A proline at the start of a short helix sits in the middle of this site on an MPN domain-containing protein from Gammaproteobacteria. Along that helix lie hydrophobic and positively charged side chains, and beside it are loops bearing leucine and aromatic residues. The binder is an 81-residue helical miniprotein. All structures and outcomes here are computed predictions, untested by experiment.

Target sequence: MAKERCAIPRHLVNQILHSAQASPGLEVCGLIGADGGGRMRCYPVPNVADRPECRFLLDPKGQIEAMRTMRERGEELFAIFHSHPTAPAVPSSVDLEFAAYPEALHLIVSLNTKGVLELRGFRIGPASALSEVELLLAPE

Starting binder: QKARERLRRSLERIKRRAKREIKRSKGNPSKQKKLKILLKYFEILEKALEEGKADPDDIEKILKQIVRRYGADEFLEILEQ

Here is the predicted structure of the unmutated complex.
């Protein structure tokens, strides 16, 4: 059975990492929009979870504003991203329980204390069905 | 149109239910705090729907997300009516 593969532009990886490193002790999150020409854009959204060091919740107002901007730019929702300050780049049980947007790619970046960037992608379907997507770095 | 009007009516009912539950939860500050936060988000979603700045389907997804996150699934039943 062929594993799903997805090309991710290097500049998008850099944008996600920059957002995470700006608040390295907290989970950051946001949305990724993509247009028909293959351009992808990062939309950071405030994390309004009650325990932002280990959980995330997209601020509803920021989420609406990002989706409106995507629509104005001819983009569609491609992925949801969030960071783990210390946990591995895999969904936690809480991430699986509260996942939304089953058709979107879920990107998780880990700020491993050993300095190694770990970015992984997943589909999280109904009943928390989890499958990993192989991420391939693409040129700009 | 039809989806937008249905969601608008559902949000009105959800807000009324939340206001009743806030009143009924005197003596449970933790529950009141959660309900007040939810009500604020319901008002944000209602405003976004009224202003036409967001797709009704997106608003509904966000609504379901926040309701589930706060363990307030009784509000989801109103959406199904």
């Amino acid at each position: 059975m062929a594993k799903e593969r997805c090309a991710i532009p290097r500049h998008l990886v850099n944008q996600i990492l920059h957002s995470a490193q700006a608040s390295p002790g907290l989970e950051v999150c946001g949305l990724i929009g993509a247009d028909g020409g293959g351009r992808m854009r990062c939309y950071p959204v405030p994390n309004v979870a009650d325990r932002p060091e280990c959980r995330f919740l997209l601020d509803p107002k920021g989420q609406i504003e990002a989706m409106r901007t995507m629509r104005e730019r001819g983009e569609e929702l491609f992925a949801i991203f969030h960071s783990h300050p210390t946990a591995p780049a895999v969904p936690s049980s809480v991430d699986l329980e509260f996942a939304a947007y089953p058709e979107a790619l879920h990107l998780i970046v880990s700020l491993n204390t050993k300095g190694v960037l770990e970015l992984r992608g997943f589909r999280i379907g109904p009943a928390s069905a989890l499958s990993e997507v192989e991420l391939l770095l693409a040129p700009e | 149109q039809k989806a937008r009007e249905r969601l608008r009516r559902s949000l009105e009912r959800i807000k009324r239910r939340a206001k009743r539950e806030i009143k009924r939860s005197k003596g449970n500050p933790s529950k009141q705090k959660k309900l007040k936060i939810l009500l604020k988000y319901f008002e944000i979603l209602e405003k976004a729907l009224e202003e036409g700045k967001a797709d009704p389907d997106d608003i509904e997804k966000i609504l379901k997300q926040i309701v589930r996150r706060y363990g307030a699934d009784e509000f989801l039943e109103i959406l199904e009516q």

The binder's second helix sets Y41 against target P60, I44 against target K61, and L45 and A48 against target I64. Binder K53, in the following loop, meets target R68. On the third helix, I62 rests on target P60, Q63 and I64, while R69 reaches the target's loops. Each variant is compared with its parent, the best design so far, which at first is the starting binder.

With L45V, A48L and R69K, predicted affinity falls sharply. The binder shifts, and positions 45 and 48 both leave target I64 for the area around P60. Lysine at 69 keeps arginine's hydrogen bond to the backbone of target F56 but loses L57. Redistributing bulk along the second helix may spoil its fit, though edits made together cannot be judged separately.

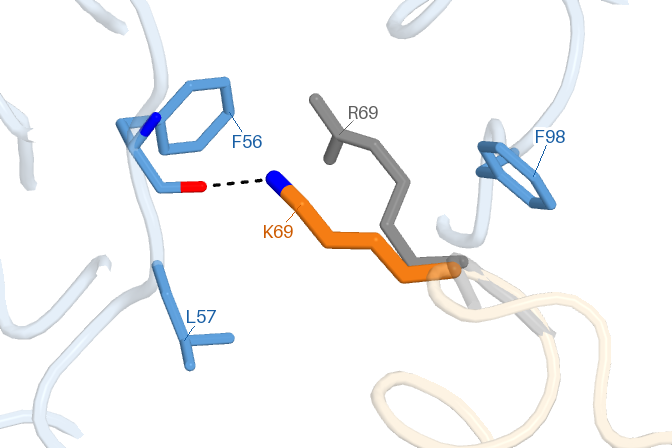
R69K near target F56, L57 and F98, with the old binder laid onto the new pose, the old side chain gray, the new one orange and target residues blue. In every panel, a dashed line is a polar contact in that particular model; the discussion ignores those that don't recur across predictions.

I44M, L45I and A48R lower predicted affinity. In a shifted pose, binder M44 meets target V48 and P60, I45 trades target I64 for P60, and R48 lies along target K61 and I64. Binder D58 gains a salt bridge to target R71, but I62 loses target P60 and K53 loses target R68. The new contacts apparently do not repay those given up.

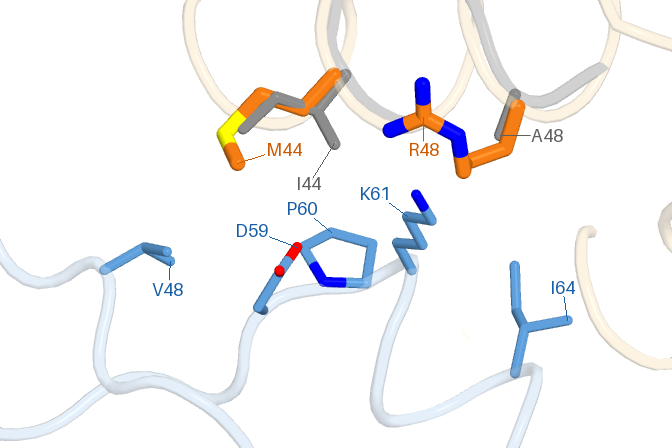
A48R and I44M among target V48, D59, P60, K61 and I64, with the old binder overlaid on the new pose.

Y41F, K53A and D58K bring a large fall in predicted affinity. F41 still touches target P60, and K58 still touches target M67. A53 gives up target R68, although its backbone hydrogen-bonds to R71. The charge reversal at 58 is a plausible cost, since it puts lysine near an already positive stretch of the target.

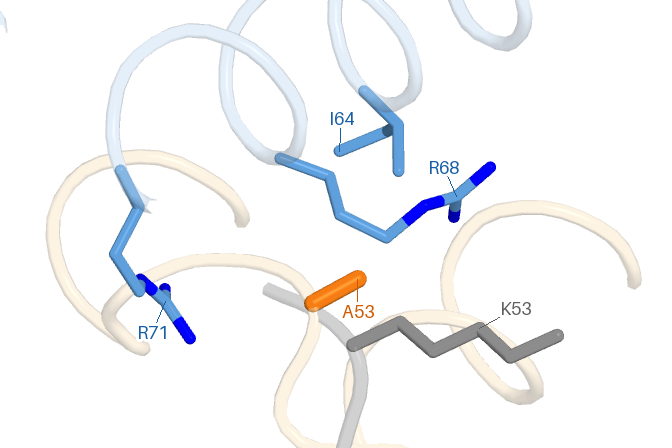
K53A beside target I64, R68 and R71.

When the edits are L45W, K61R and R68W, predicted affinity falls. The binder adopts a different pose, with W45 covering target P60 and I64 and hydrogen-bonding to the P60 backbone. Position 61 loses target Y101, and position 68, which only grazed target F98, now meets P102 and P126. The large rings find contacts, but perhaps at the expense of the original arrangement.

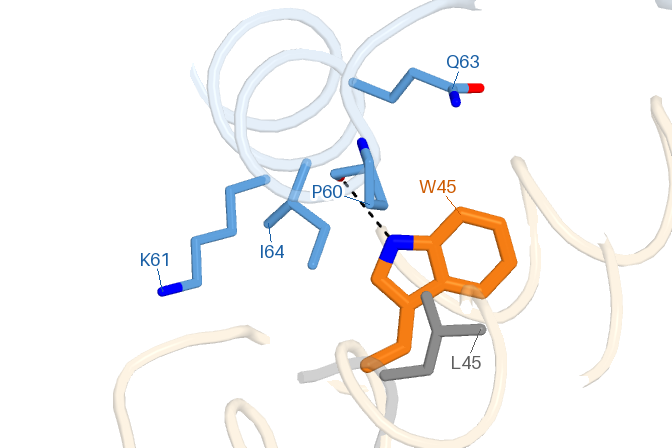
L45W with target P60, K61, Q63 and I64.

The variant carrying Y41D, L45T and I62P drops steeply in predicted affinity. It has no reliable placement on the target, so its contacts cannot be read. The replaced side chains all covered the hydrophobic patch around target P60 and I64. Aspartate and threonine probably cover it poorly, and proline, lacking a backbone amide hydrogen, may disrupt the third helix.

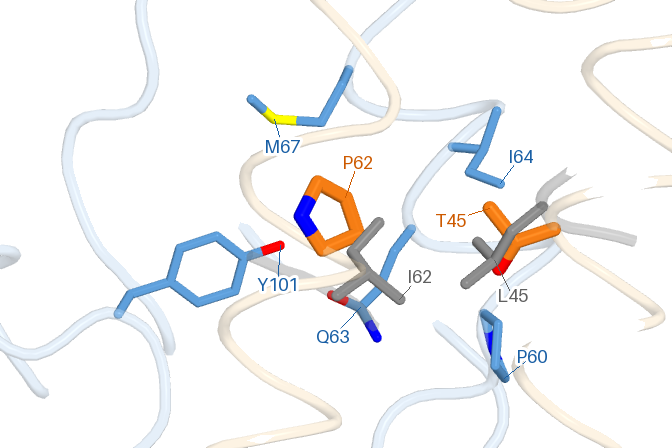
I62P and L45T, shown with target P60, Q63, I64, M67 and Y101.

Combining L45F, D55L, R68Q and R69M also cuts predicted affinity heavily. F45 touches target P60 and I64, loop residue 55 makes fuller contact with target R71, and position 68 still just brushes target F98. M69 stays against target L57 and F98, but its side chain cannot donate arginine's hydrogen bond to the F56 backbone. That loss may outweigh the added packing.

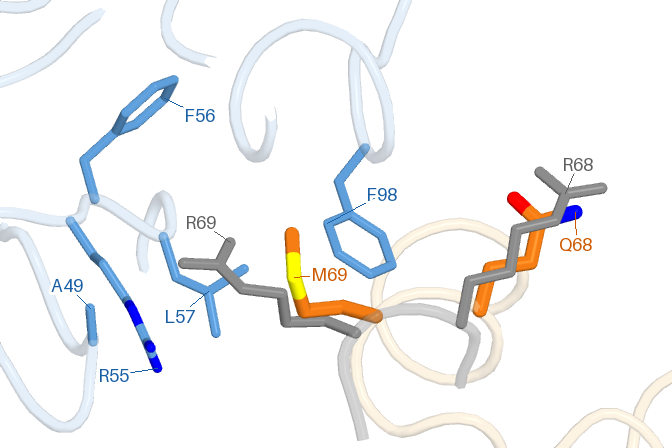
R69M and R68Q near target A49, R55, F56, L57 and F98.

After L45N, K61D and R69H, predicted affinity is far lower, and no dependable pose emerges. In the parent these positions touch target I64, Y101 and the loop around L57, respectively. Asparagine and aspartate offer much less nonpolar surface than the residues they replace, and histidine lacks arginine's reach, so several parts of the interface may suffer together.

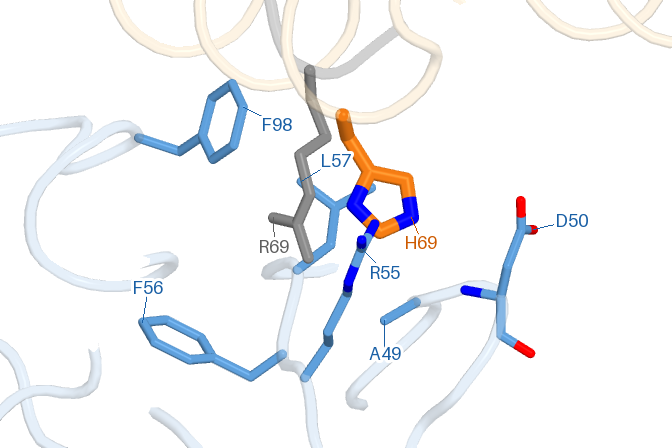
R69H alongside target A49, D50, R55, F56, L57 and F98.

I44G, K53S and K61V send predicted affinity down sharply, leaving the binder's placement uncertain. Each edit shortens a side chain that met the target, at K61, R68 and Y101 respectively. Lost packing is a likely cause, and flexible glycine could also loosen the second helix.

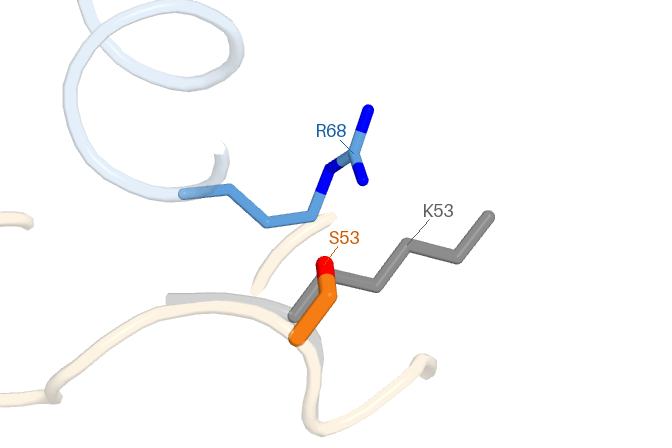
K53S near target R68, with the variant laid onto the parent's pose.

For A48V, I62H and Q65T, the fall in predicted affinity is large, and again the pose is unresolved. In the parent, A48 touches target I64, Q65 touches target L57, and I62 nestles against the target helix. A polar histidine ring probably suits that last spot poorly, while valine and threonine, both branched near the backbone, favor helices less than the residues they replace.

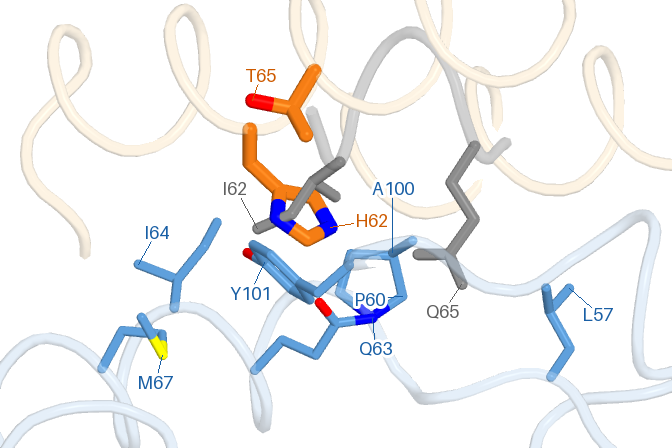
I62H and Q65T among target L57, P60, Q63, I64, M67, A100 and Y101.

K53A, I62L and R69S reduce predicted affinity greatly. L62 keeps target Q63 and I64 but loses P60, which binder I66 now touches. A53 again leaves target R68, and S69 retains target L57 without the F98 contact or the bond to F56. Binder Q65 gains a hydrogen bond to the target F98 backbone, seemingly too little to compensate.

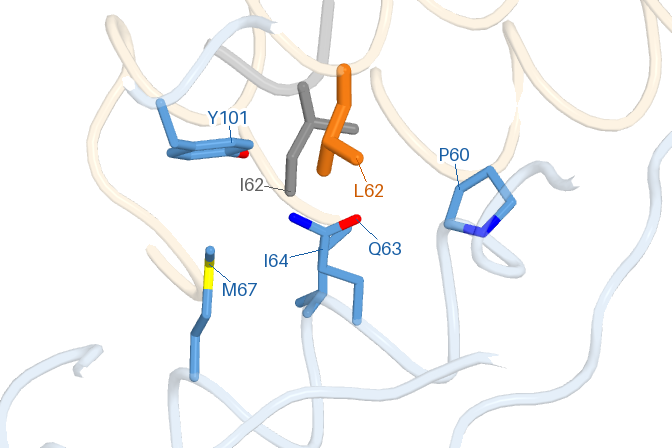
I62L with target P60, Q63, I64, M67 and Y101.

With Y41Q, L45N, D55R and R69E, predicted affinity plunges, and the binder cannot be placed with confidence. Polar amides replace the side chains covering target P60 and I64. The charge reversals may add to the harm, placing arginine near target R71 and leaving position 69 with a glutamate that cannot donate the bond to target F56.

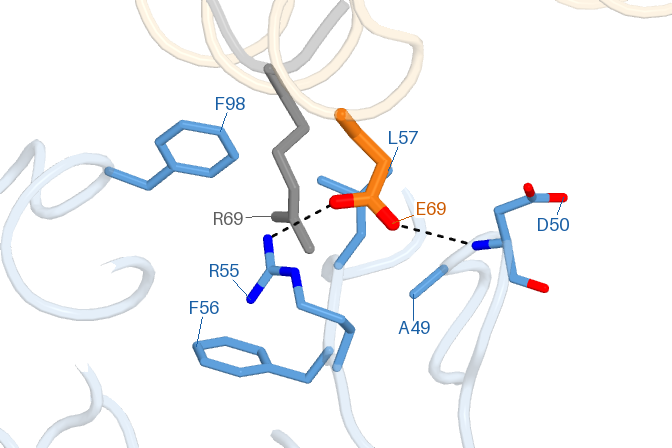
R69E beside target A49, D50, R55, F56, L57 and F98.

Y41L, I62Q and R69A leave predicted affinity far below the parent's. The binder sits differently, with L41 touching target P60 and I64. Q62 holds only target I64, and A69 merely skims target Y101, having lost all of arginine's contacts. Together, these losses probably deprive the third helix of its anchoring.

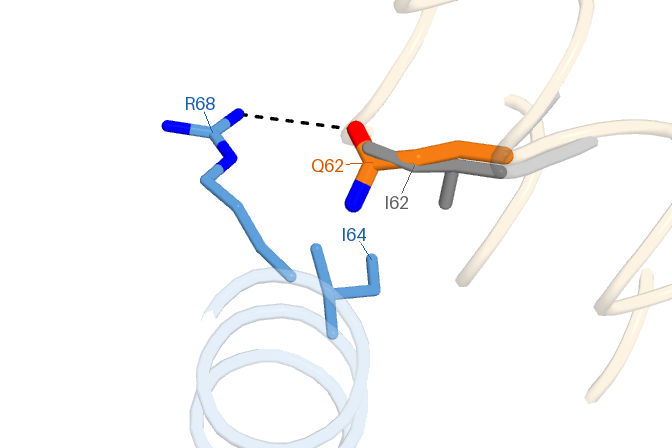
I62Q near target I64 and R68, with the old binder superimposed on the new pose.

With Y41H, I44V and D58E, predicted affinity rises. H41 and V44 keep their predecessors' contacts with target P60 and K61. Position 58 exchanges contact with target M67 for a salt bridge to R71, plausibly helped by glutamate's extra methylene. Binder I66 also gains target P60, while Q65 leaves target L57. The salt bridge is an attractive explanation, but no edit is isolated. All three are carried forward in the new parent.

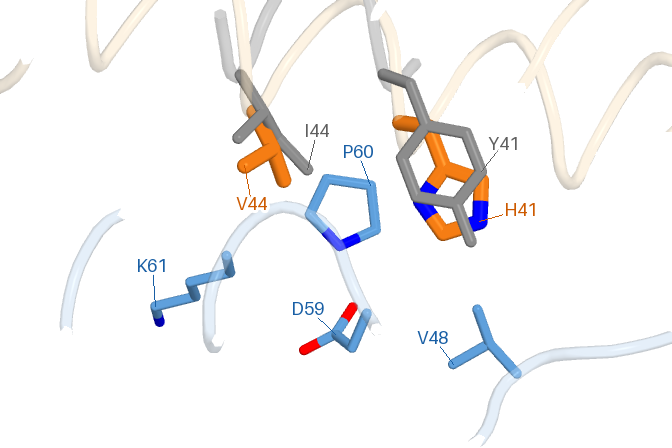
Y41H and I44V among target V48, D59, P60 and K61.

Adding V44W, K53E and Y70R makes predicted affinity fall steeply. E53 replaces a close approach of like charges with a salt bridge to target R68, and W44 spans target K61 and I64. Position 70, previously at the fringe, now meets target D50 and L57 and hydrogen-bonds to the V48 backbone. Binder A48 loses target I64, and Q65 swaps a hydrogen bond to target Y101 for one to the F98 backbone. These contacts do not explain so large a fall.

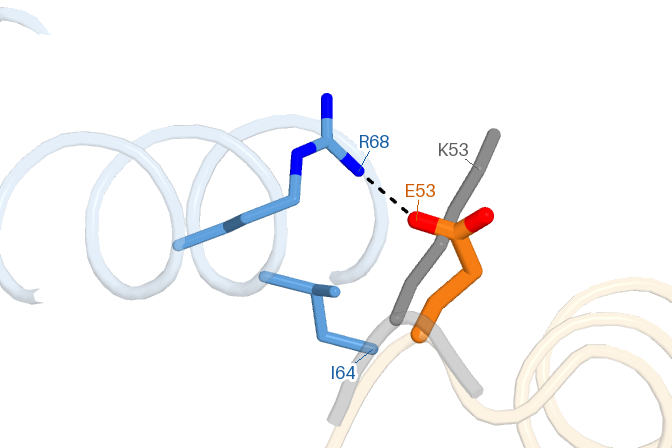
K53E beside target I64 and R68.

H41F, A54L, E58D and R68Q produce a large drop in predicted affinity. In a different pose, F41 spreads from target P60 onto Q63 and I64, loop residue L54 meets target R68, and binder position 68 loses target F98. D58 still pairs with target R71, so a broken salt bridge is not the cause. Added bulk at 41 and 54 may instead push the binder out of place.

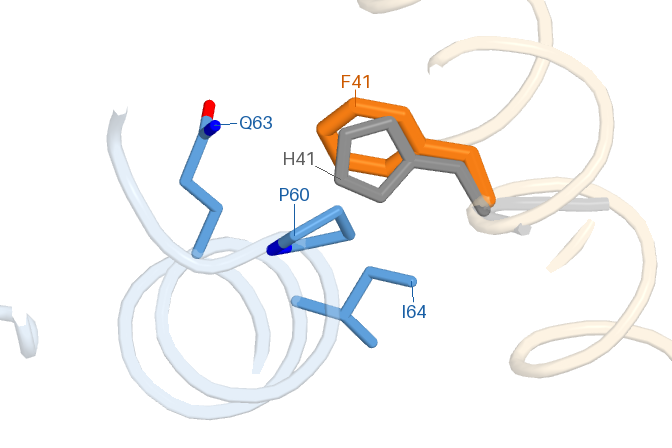
H41F against target P60, Q63 and I64, with the old binder laid onto the new pose.

Under H41Y, Q65Y and R69L, predicted affinity falls a long way. Y41 reaches target V48 and L57 as well as P60. Y65 keeps target A100 and adds L57, but loses the hydrogen bond to Y101. L69, like methionine earlier, preserves contact with target L57 and F98 without bonding to F56. Extra packing again seems a poor exchange for hydrogen bonds.

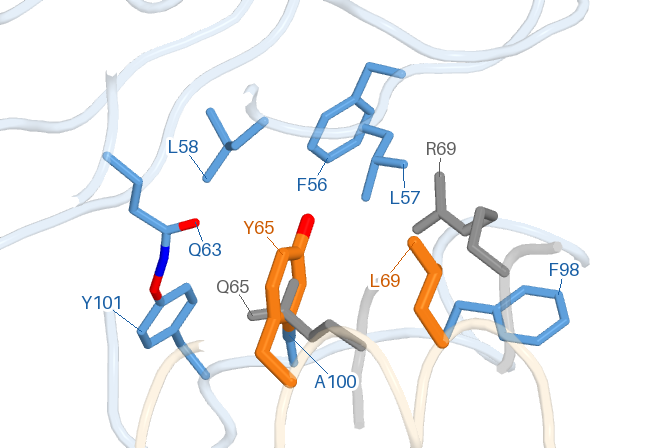
Q65Y and R69L near target F56, L57, F98, A100 and Y101.

E21M, K53L, K61T and R69Y raise predicted affinity, and all four are kept. Y69 gives up target F56 and F98 but lies against A49, D50, R55 and L57, hydrogen-bonding to both the backbone and side chain of D50. L53 keeps its contact with target R68 and its backbone bond to R71, while shedding a charge that probably repelled R68. T61 retains target Y101 but loses A100, and binder E58 adds target M67. Position 21, on the first helix, has no lasting target contact before or after. The edits at 69 and 53 are plausible contributors, though their shares are unknown.

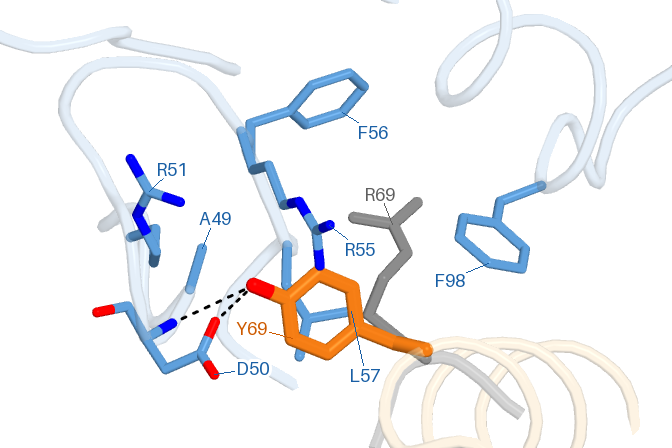
R69Y among target A49, D50, R51, R55, F56, L57 and F98.

This variant is the best design overall, with higher predicted affinity than the starting binder and a confidently modelled interface. It carries E21M, Y41H, I44V, K53L, D58E, K61T and R69Y.

Final binder: QKARERLRRSLERIKRRAKRMIKRSKGNPSKQKKLKILLKHFEVLEKALEEGLADPDEIETILKQIVRYYGADEFLEILEQ

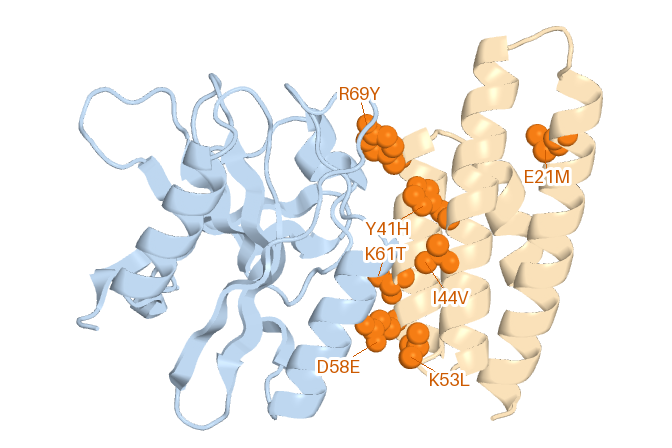
The whole final complex, with the target pale blue, the binder pale orange and side chains that differ from the start as orange spheres.

Bearing in mind that every edit comes in company, the predictions favor close coverage of target P60, K61 and I64, using histidine at binder position 41, valine at 44, alanine at 48 and 54, and isoleucine at 62 and 66. Every variant replacing L45, A48 or I62 loses predicted affinity, although L45 is not among the final contacts. Toward target R68 and R71, they favor an uncharged leucine at 53 and a glutamate at 58. At the target's loops, they favor a side chain at 69 that both packs and hydrogen-bonds, as tyrosine does at target D50, supported by binder T61, Q65 and R68 against target Y101, A100 and F98, respectively.

The predictions argue against proline or glycine in the contacting helices, polar replacements at 45 and 62, a positive charge at 58, and a small or purely hydrophobic residue at 69. They also discourage extra bulk at 44, 48 and 54, even where it creates new contacts.